Substitutions in an antibody Fv modelled against a CopG domain protein

The target is a ribbon-helix-helix protein CopG domain-containing protein from Halobacteria.

Target sequence: MGHQSGELSVLHRPLKSVRNSYSDMAVDLTERVQELADARGVPESKILEQALERGVEDLWVDLVLTQYLDGEIDREKAIELVGRDRVKRADREAKAVKDDVRWGLNA

Starting Fv, with the heavy and light chains each numbered sequentially: VH: QVQLQQSGAELVKPGASVKLSCKASGYTFTGYEIYWVKQRPGQGLEWIGEIFPSKGNTNFNEKFKSKATLTVDKSSSTAYMQLSSLTSEDSAVYYCTRYFLLDYWGQGTLVTVSA VL: DIQMTQSPASLSVSVGETVTITCRASENVDDNLAWYQQKQGKSPQLLVYAASHLEDGVPSRFSGSGSGTQYSLKINSLQSEDFGSYYCQHDLDDTLTFGGGTKLEIK

Folding the sequences together gives this model.
């Protein structure tokens, strides 16, 4: 059975919610989860599991890089935890911020 | 201020070995990798390899794996590169520089391999 | 390894001209690209990092641009102190590669 797309509007039933802005955001995410599940041929629960894993991974990476830039963990430990390219990107971005502040002070 | 002070010029015979030094000051030596770069007369820059001063791990340009050995002495904040089995192709200026976007470079060490 | 192709190899120009030097990577380097200036008999000096950020103290007539696999260094209104050699460089993963260099000569 091939990939099923289209007809999402026919199968979609918006959540009726008493919350104003929260319910609008929740319905939008529900539709996107449904679309992803349909496109990938997996249950919606699999999409939610993947979203949680990616979200936690992103937050974890941000935590490690913050600890590194603050001097709480050394460079080799940061590289071990999140990979060298992420550490290099963090270094590059931190330098850019410092240089922008310095340039502004000297301009 | 950050400085990388390299050892003086070397005149050596083919087949010999030479050990170059790079003394770091003005920053936490173990916080940044040290890179070594080769430049033959009139030619471009060639990355040799790097060393992580805290544990001494290295990565090399494949071309130089059998030519260069990188070490550090943390107590003196000094990095070393030994070049072995020297030939005329090894005659060059050798620079040390540190990782952080290679923002600071040593002054270079001229190695001349001459019979 | 990621190959860096830099062009032109040499360029003869007059003071006041605008110069563009290009660098092409064999793979996407995701703005992990720097430019260095080397004056005769001196060590290389960082000009640009992260593709487009000027190092502190570099004159604003220098600018870097590009993304992905194609990058450029531009020198507006060339000054006599700008002659020398220029190198692009990536520092992605555990490898580091310089471009072949561009020798900038005064006409």
């Amino acid at each position: 059975m091939g990939h099923q797309s289209g007809e999402l509007s026919v199968l979609h039933r918006p959540l009726k919610s008493v919350r104003n802005s929260y319910s609008d955001m929740a319905v939008d995410l529900t539709e996107r989860v449904q679309e992803l599940a349909d496109a990938r041929g997996v249950p919606e629960s699999k999409i939610l599991e993947q979203a949680l894993e990616r979200g936690v991974e992103d937050l974890w990476v941000d935590l490690v890089l913050t600890q590194y830039l603050d001097g709480e963990i050394d460079r080799e430990k940061a590289i071990e935890l999140v990979g060298r390219d992420r550490v290099k990107r963090a270094d590059r971005e931190a330098k850019a911020v410092k240089d922008d502040v310095r340039w502004g002070l000297n301009a | 201020q950050v400085q990388l002070q390299q050892s003086g010029a070397e005149l050596v015979k083919p087949g010999a070995s030479v050990k170059l030094s790079c003394k770091a000051s003005g920053y936490t030596f173990t916080g940044y990798e040290i890179y070594w770069v080769k430049q033959r007369p009139g030619q471009g820059l060639e990355w040799i390899g790097e060393i992580f001063p805290s544990k001494g791990n290295t990565n090399f340009n494949e071309k130089f794996k059998s030519k260069a050995t990188l070490t550090v002495d943390k107590s003196s904040s000094t990095a070393y590169m030994q070049l072995s089995s020297l030939t005329s192709e090894d005659s060059a200026v050798y620079y040390c520089t540190r990782y952080f976007l290679l923002d600071y470079w040593g002054q270079g060490t001229l190695v001349t391999v001459s019979a | 390894d990621i190959q860096m192709t830099q062009s032109p190899a040499s360029l003869s120009v007059s003071v006041g001209e605008t110069v563009t030097i290009t660098c092409r990577a064999s793979e996407n380097v995701d703005d992990n690209l720097a430019w260095y200036q080397q004056k005769q008999g001196k060590s290389p000096q960082l000009l640009v990092y992260a593709a487009s950020h000027l190092e502190d103290g570099v004159p604003s007539r220098f600018s870097g641009s590009g993304s992905g696999t194609q990058y450029s260094l531009k020198i507006n209104s060339l000054q006599s102190e700008d002659f020398g050699s220029y190198y692009c460089q990536h520092d992605l993963d555990d490898t580091l590669t310089f471009g072949g260099g561009t020798k900038l000569e005064i006409k």

All structures and effects on binding described here are computed predictions, not measurements.

Round 1 changes heavy Phe52 to Tyr and heavy Asn57 to Lys, and predicted binding is essentially unchanged. The phenylalanine rests against target Arg84, whereas the tyrosine, with its added hydroxyl, hydrogen bonds to that arginine and lies against target Glu76 and Ile79. The lysine finds no stable partner. The starting design remains the baseline.

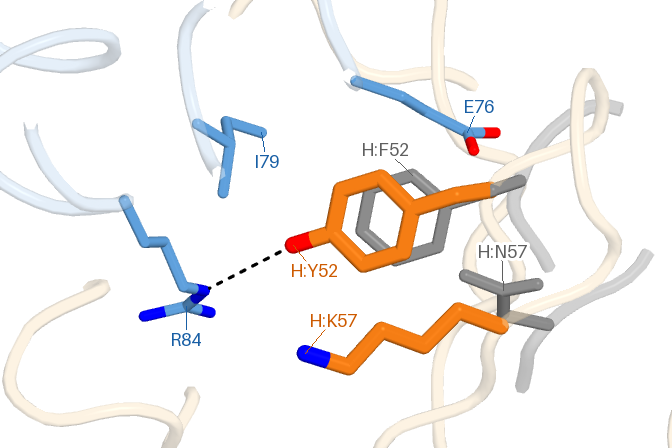
Heavy Phe52 to Tyr and Asn57 to Lys, with old side chains gray, new ones orange, and target Glu76, Ile79 and Arg84 blue. Only one of the repeated predictions is pictured each time, with dashes for its possible hydrogen bonds; the text counts only contacts that most of the models share.

Round 2 combines heavy Glu33 to Asp with light Asn32 to Asp and Thr95 to Ser, and is inferior by the score. The variant cannot be placed reliably on the target. In the baseline, heavy Glu33 forms salt bridges with target Arg75 and Arg84, and an aspartate, one methylene shorter, may be unable to reach both.

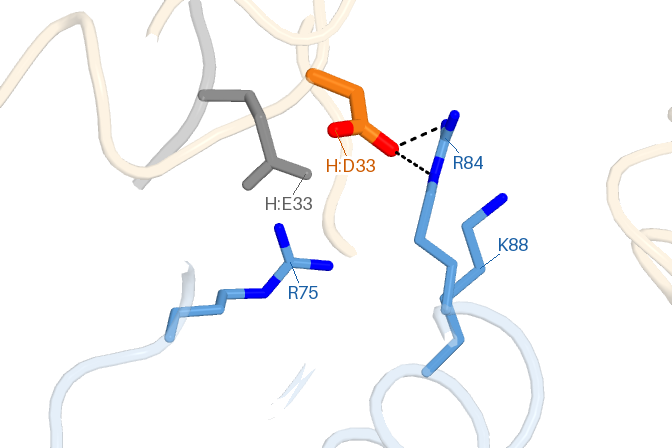
Heavy Glu33 to Asp, with target Arg75, Arg84 and Lys88.

In round 3, heavy Gly31 to His, heavy Phe52 to Tyr and light Asn32 to Asp leave the design level with the baseline. The aspartate turns a hydrogen bond with target Arg92 into a salt bridge, the tyrosine repeats its earlier contacts, and the histidine only grazes target Arg75. Heavy Glu33 switches from target Arg84 to Lys88, so gains and losses may cancel.

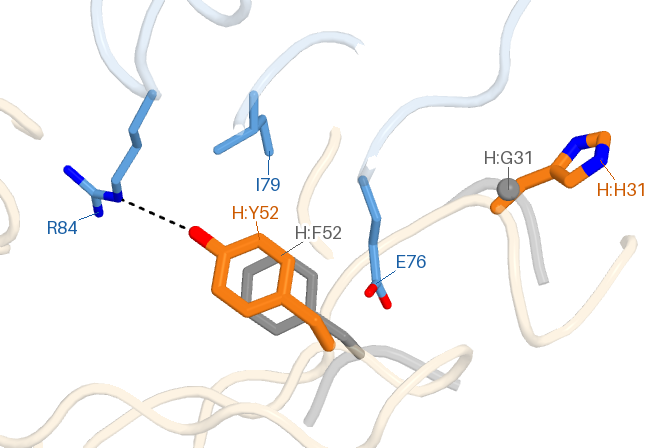
Heavy Phe52 to Tyr and Gly31 to His, with target Glu76, Ile79 and Arg84.

Round 4 alters light Asp56 to Glu, Asp93 to Asn and Asp94 to Glu, with little effect on the score. Light Glu56 preserves the salt bridge to target Arg102. Light Asn93 removes a negative charge beside target Asp85 but loses a backbone hydrogen bond, and light Glu94 touches target Arg84 without the former salt bridge. Any relief of repulsion seems to be offset.

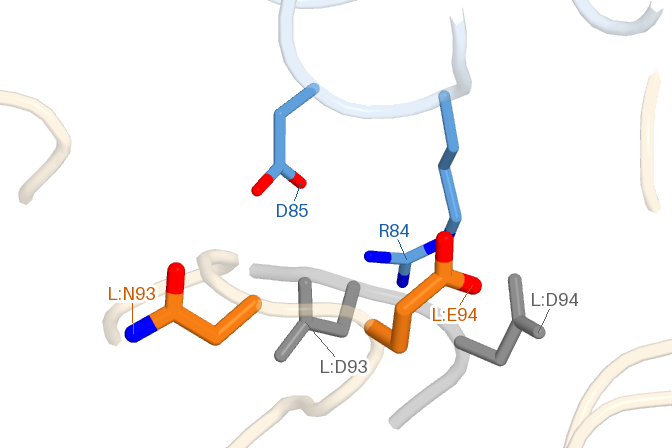
Light Asp93 to Asn and Asp94 to Glu, with target Arg84 and Asp85.

Heavy Phe52 to Tyr and light Asp56 to Gly, paired in round 5, are predicted neither to strengthen nor to weaken binding. The tyrosine again lies against target Glu76 and Ile79. Glycine gives up the salt bridge to target Arg102 at no evident net cost, suggesting that this ion pair contributes little.

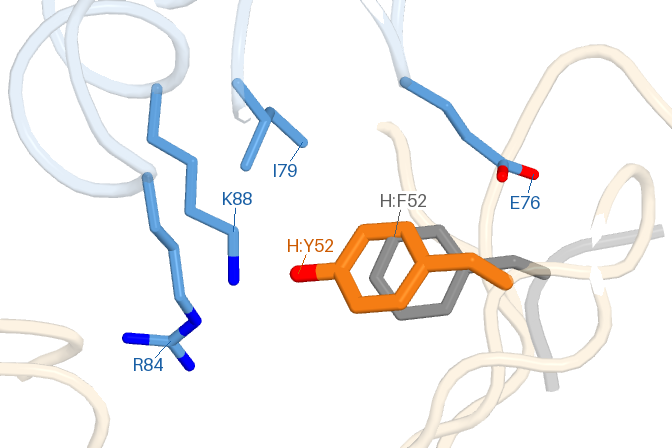
Heavy Phe52 to Tyr, with target Glu76, Ile79, Arg84 and Lys88.

Round 6 introduces heavy Phe52 to Asp, light Asp31 to Asn and light Asn32 to Arg, which together are predicted to weaken binding greatly. No dependable complex emerges. Light Asn32 hydrogen bonds to target Arg92 in the baseline, so an arginine there would probably be repelled, and losing the aromatic ring at heavy position 52 may add to the cost.

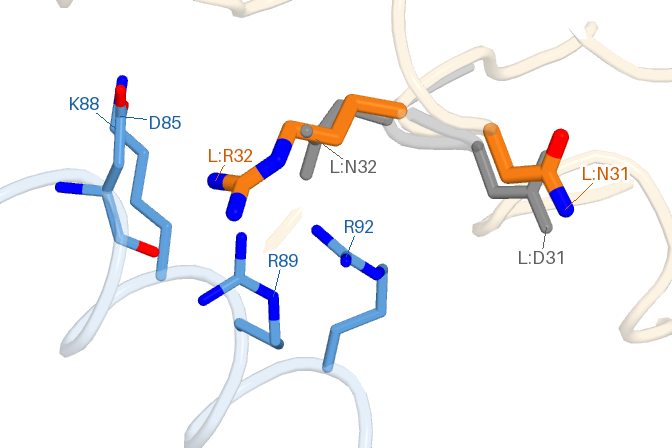
Light Asn32 to Arg and Asp31 to Asn, overlaid on the baseline pose, with target Asp85, Lys88, Arg89 and Arg92.

The round 7 variant, with light Tyr49 to Gln, Glu55 to Tyr and Asp91 to Ile, is inferior by the score. Light Tyr49, a framework residue, packs against and hydrogen bonds to target Lys95, Ala96 and Asp99, a stretch of helix that glutamine hardly reaches. The other substitutions remove salt bridges to target Lys95 and Lys88, and the Fv shifts position. Any of these losses could be responsible.

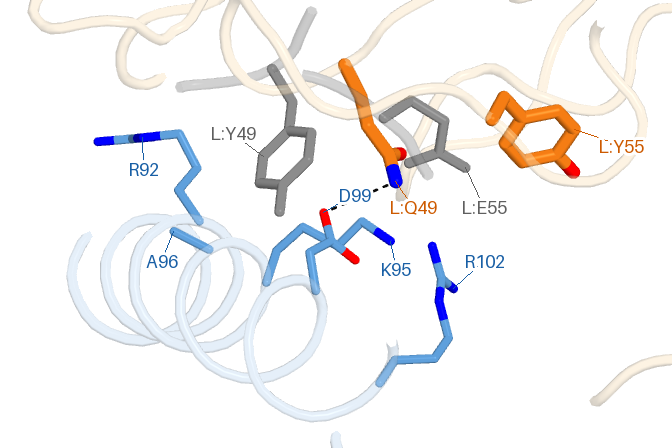
Light Tyr49 to Gln and Glu55 to Tyr, with target Lys95, Ala96 and Asp99.

Round 8 brings together heavy Gly31 to His, light Asn32 to Asp and light Asp56 to Gly, and is predicted to strengthen binding. Where glycine offered almost no contact, the histidine in heavy CDR1 settles against target Tyr68, Gly71 and Asp74. It hydrogen bonds to the target backbone at Tyr68 and Ile73, and its own backbone pairs with that of target Arg75. Light Asp32 bridges target Lys88 and Arg92, basic residues one helical turn apart. Each substitution appeared without benefit in round 3 or 5, alongside heavy Tyr52, so the gain may depend on their combination or on keeping heavy Phe52. All three enter the baseline.

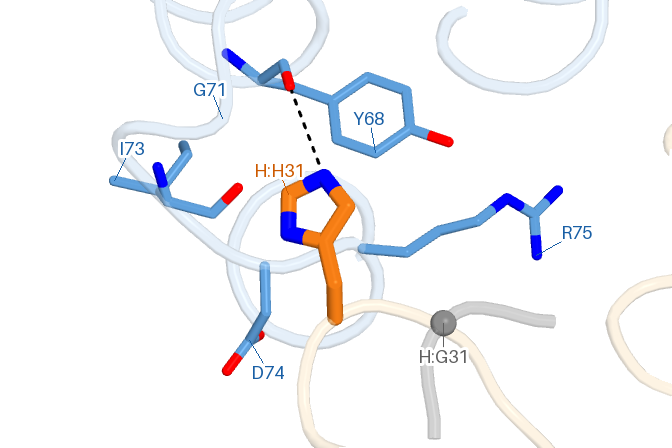
Heavy Gly31 to His, with target Tyr68, Gly71, Ile73, Asp74 and Arg75.

In round 9, heavy Phe52 to Met and light Leu54 to Glu give a design inferior by the score. Heavy Phe52 now sits on target Glu76 and Ile79 in the baseline, and the flexible methionine does not reproduce this packing. Heavy His31 also loses contact with target Tyr68 and Gly71, so the ring may help seat the neighbouring loop. The glutamate has no lasting contact.

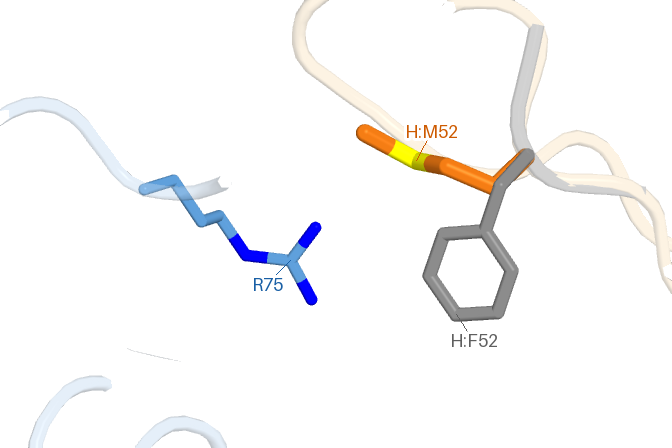
Heavy Phe52 to Met, with target Arg75 and the baseline binder overlaid on the variant's pose.

Round 10 takes heavy His31 to Glu, heavy Phe52 to Asn and light Gly56 back to Asp, and binding is predicted to weaken sharply. The glutamate keeps none of the histidine's contacts, perhaps because an acid is unwelcome near target Asp74, and the small asparagine merely brushes target Glu76. The Fv moves, and light Asp56 does not recover its salt bridge.

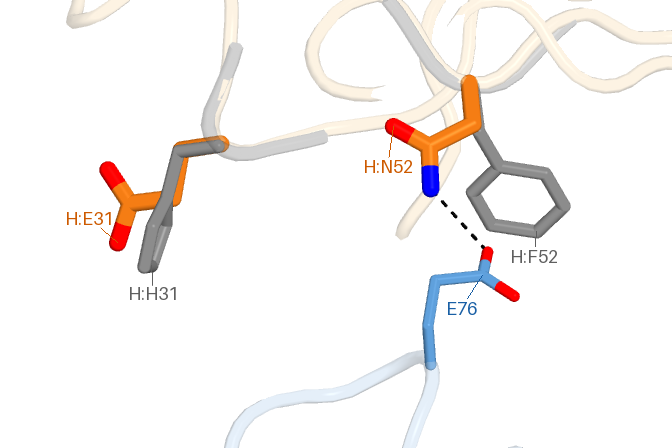
Heavy His31 to Glu and Phe52 to Asn, with target Glu76 and the baseline binder overlaid on the variant's pose.

Heavy Tyr35 to Val and light Glu55 to Ala make up round 11, which is superior by the score. Light Glu55 forms a salt bridge with target Lys95 but also lies close to the like charge of target Asp99. Alanine removes both interactions, and the adjacent light Gly56 gains a backbone hydrogen bond to target Asp99. Relief of repulsion is a plausible cause, although the valine, replacing a tyrosine that scarcely met target Arg84, may contribute indirectly. Both substitutions are carried forward.

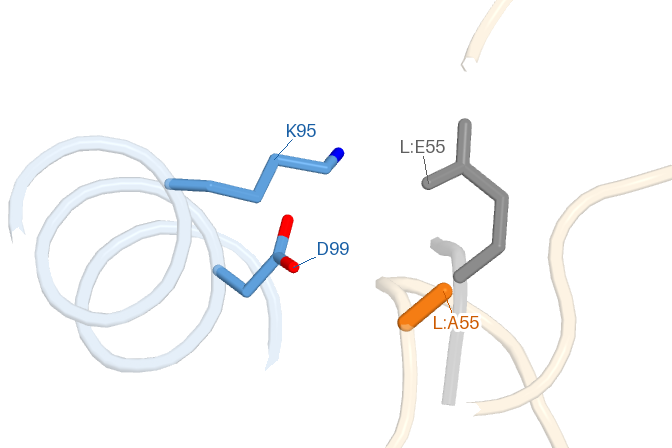
Light Glu55 to Ala, with target Lys95 and Asp99.

Round 12 changes heavy Tyr32 to Asn and Phe52 to Ile, and the result is markedly inferior by the score. The asparagine loses the packing against target Tyr68, while the isoleucine reaches target Glu76 but not Ile79. Heavy His31 also sheds contacts, suggesting that one or both aromatic rings support its fit against the target loop.

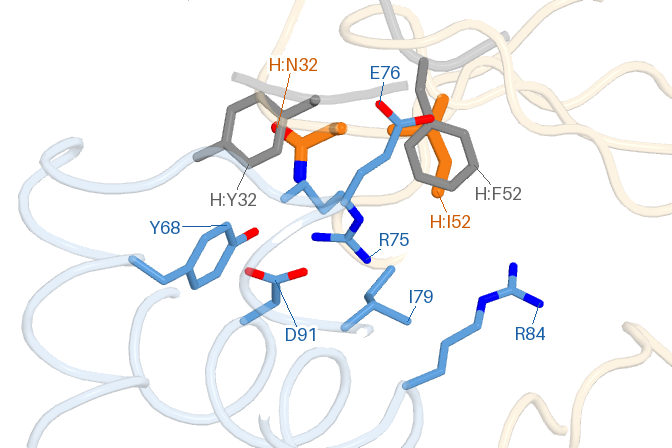
Heavy Phe52 to Ile and Tyr32 to Asn, with target Tyr68, Arg75, Glu76 and Ile79.

With heavy Glu33 to Leu and light Asp91 to Tyr, round 13 is predicted to weaken binding severely. The variant has no well-defined binding position. In the baseline these two acids pair with target Arg75, Arg84 and Lys88, and uncharged replacements probably leave this basic patch poorly compensated.

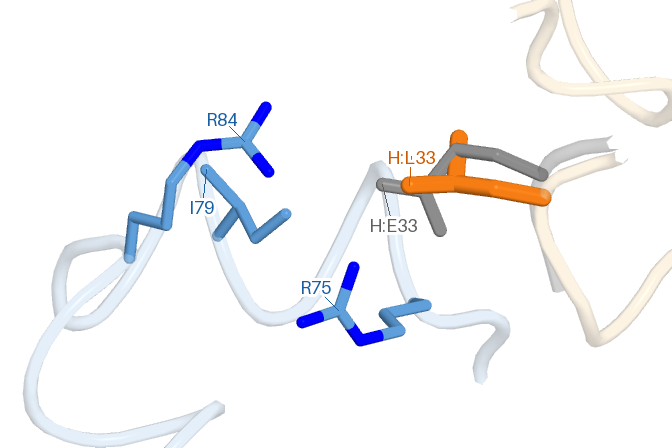
Heavy Glu33 to Leu, overlaid on the baseline pose, with target Arg75, Ile79 and Arg84.

Round 14, heavy His31 to Leu with heavy Phe52 to Lys, is far inferior by the score. The modelled complex is too uncertain for contacts to be assigned. Leucine cannot make side-chain hydrogen bonds to the target loop, and lysine offers no flat ring to target Ile79, so either may be at fault.

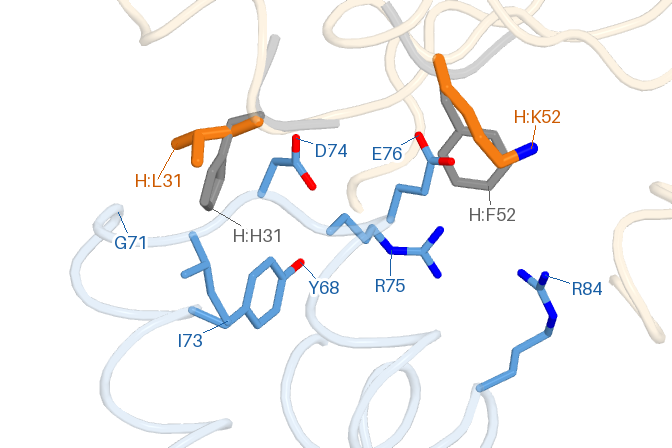
Heavy His31 to Leu and Phe52 to Lys, with target Tyr68, Gly71, Ile73, Asp74 and Glu76.

In round 15, heavy Tyr32 to His, heavy Ser54 to Arg and light Asp94 to Ser are predicted to weaken binding. The histidine adds a hydrogen bond to target Tyr68, the arginine replaces a hydrogen bond to target Asp74 with a salt bridge, and the new serine bonds to target Arg84. Light Asp93 loses its backbone bond to that residue, but the contacts otherwise look favorable and do not explain the outcome.

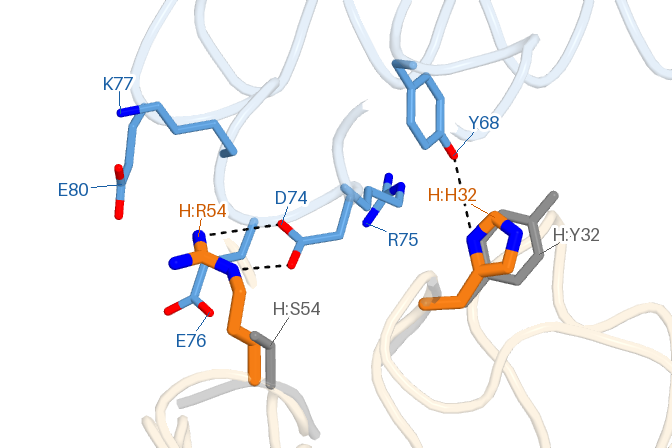
Heavy Ser54 to Arg and Tyr32 to His, with target Tyr68, Asp74 and Glu76.

Round 16 combines heavy Phe52 to His, light Asp32 to Gln and light Ala55 to Arg, and proves greatly inferior by the score. The histidine stays in contact around target Glu76 but leaves Ile79. Glutamine trades the salt bridges to target Lys88 and Arg92 for a hydrogen bond to the latter, and the arginine brings positive charge close to target Lys95. A poorer charge match with this helix is a likely contributor.

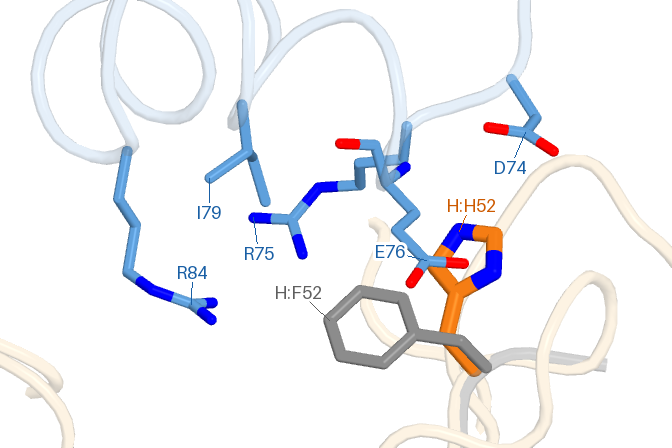
Heavy Phe52 to His, with target Asp74, Arg75, Glu76 and Ile79.

Heavy Glu33 to Asp and light Asp32 to Glu, in round 17, are predicted to weaken binding. The shortened heavy-chain acid holds target Arg75 but no longer reaches Arg84. The lengthened light-chain acid keeps its salt bridges but approaches target Asp85. Since both charges are preserved, side-chain length appears to matter at one or both sites.

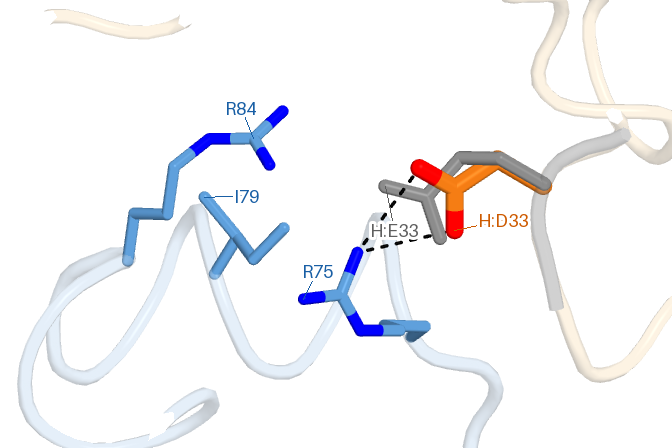
Heavy Glu33 to Asp, with target Arg75, Ile79 and Arg84.

Round 18 changes heavy Tyr99 to Arg and light Ala55 to Asn, and is comparable to the baseline by the score. The arginine, in heavy CDR3, gives up the tyrosine's contacts with target Arg75 and sits near the like charges of target Arg75 and Arg84. The asparagine hydrogen bonds to target Lys95, and heavy Tyr32 regains packing against target Arg75, which may compensate. Neither substitution is retained.

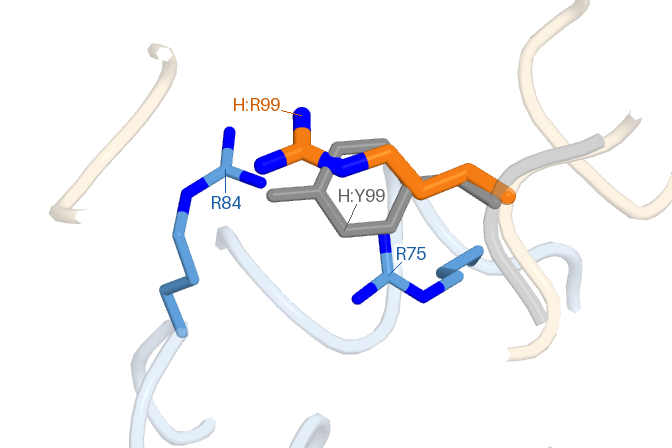
Heavy Tyr99 to Arg, with target Arg75 and Arg84.

The best design overall is that of round 11, carrying heavy His31 and Val35 and light Asp32, Ala55 and Gly56. It is far superior to the starting design by the score, and its interface is predicted with moderate confidence.

Final Fv: VH: QVQLQQSGAELVKPGASVKLSCKASGYTFTHYEIVWVKQRPGQGLEWIGEIFPSKGNTNFNEKFKSKATLTVDKSSSTAYMQLSSLTSEDSAVYYCTRYFLLDYWGQGTLVTVSA VL: DIQMTQSPASLSVSVGETVTITCRASENVDDDLAWYQQKQGKSPQLLVYAASHLAGGVPSRFSGSGSGTQYSLKINSLQSEDFGSYYCQHDLDDTLTFGGGTKLEIK

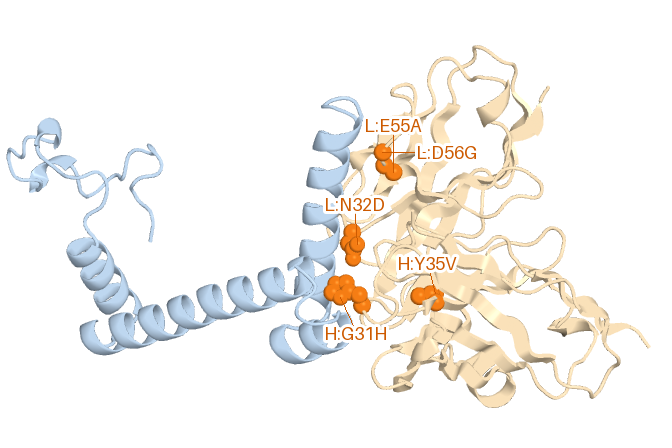
The final complex, with the target pale blue, the binder pale orange and side chains that differ from the start as orange spheres.

Because no substitution was tested alone, the preferences at individual positions are inferences. Against the target surface from Tyr68 to Ile79, the predictions favor rings: a hydrogen-bonding histidine at heavy position 31, tyrosine at heavy 32 and phenylalanine at heavy 52. Tyrosine is tolerated at heavy 52 in the starting background, but every other replacement tried there belongs to an inferior design. Against the target's basic residues they favor acids of suitable length, with heavy Glu33 facing Arg75 and Arg84, light Asp91 facing Lys88, and light Asp32 spanning Lys88 and Arg92. Heavy Glu50 also pairs with target Arg84, and heavy Phe100 and Leu101 cover target Asp91 and Lys95, although these binder positions were never varied.

Where target Lys95 and Asp99 present opposite charges side by side, the predictions favor keeping light Tyr49 and using small uncharged residues at light 55 and 56. They disfavor designs that place arginine at light 32 or 55, shorten or remove the acid at heavy 33, remove the acid at light 91, or disturb the rings around heavy His31. An added salt bridge does not by itself improve predicted binding, and one that brings a like charge close to the target may be worth giving up.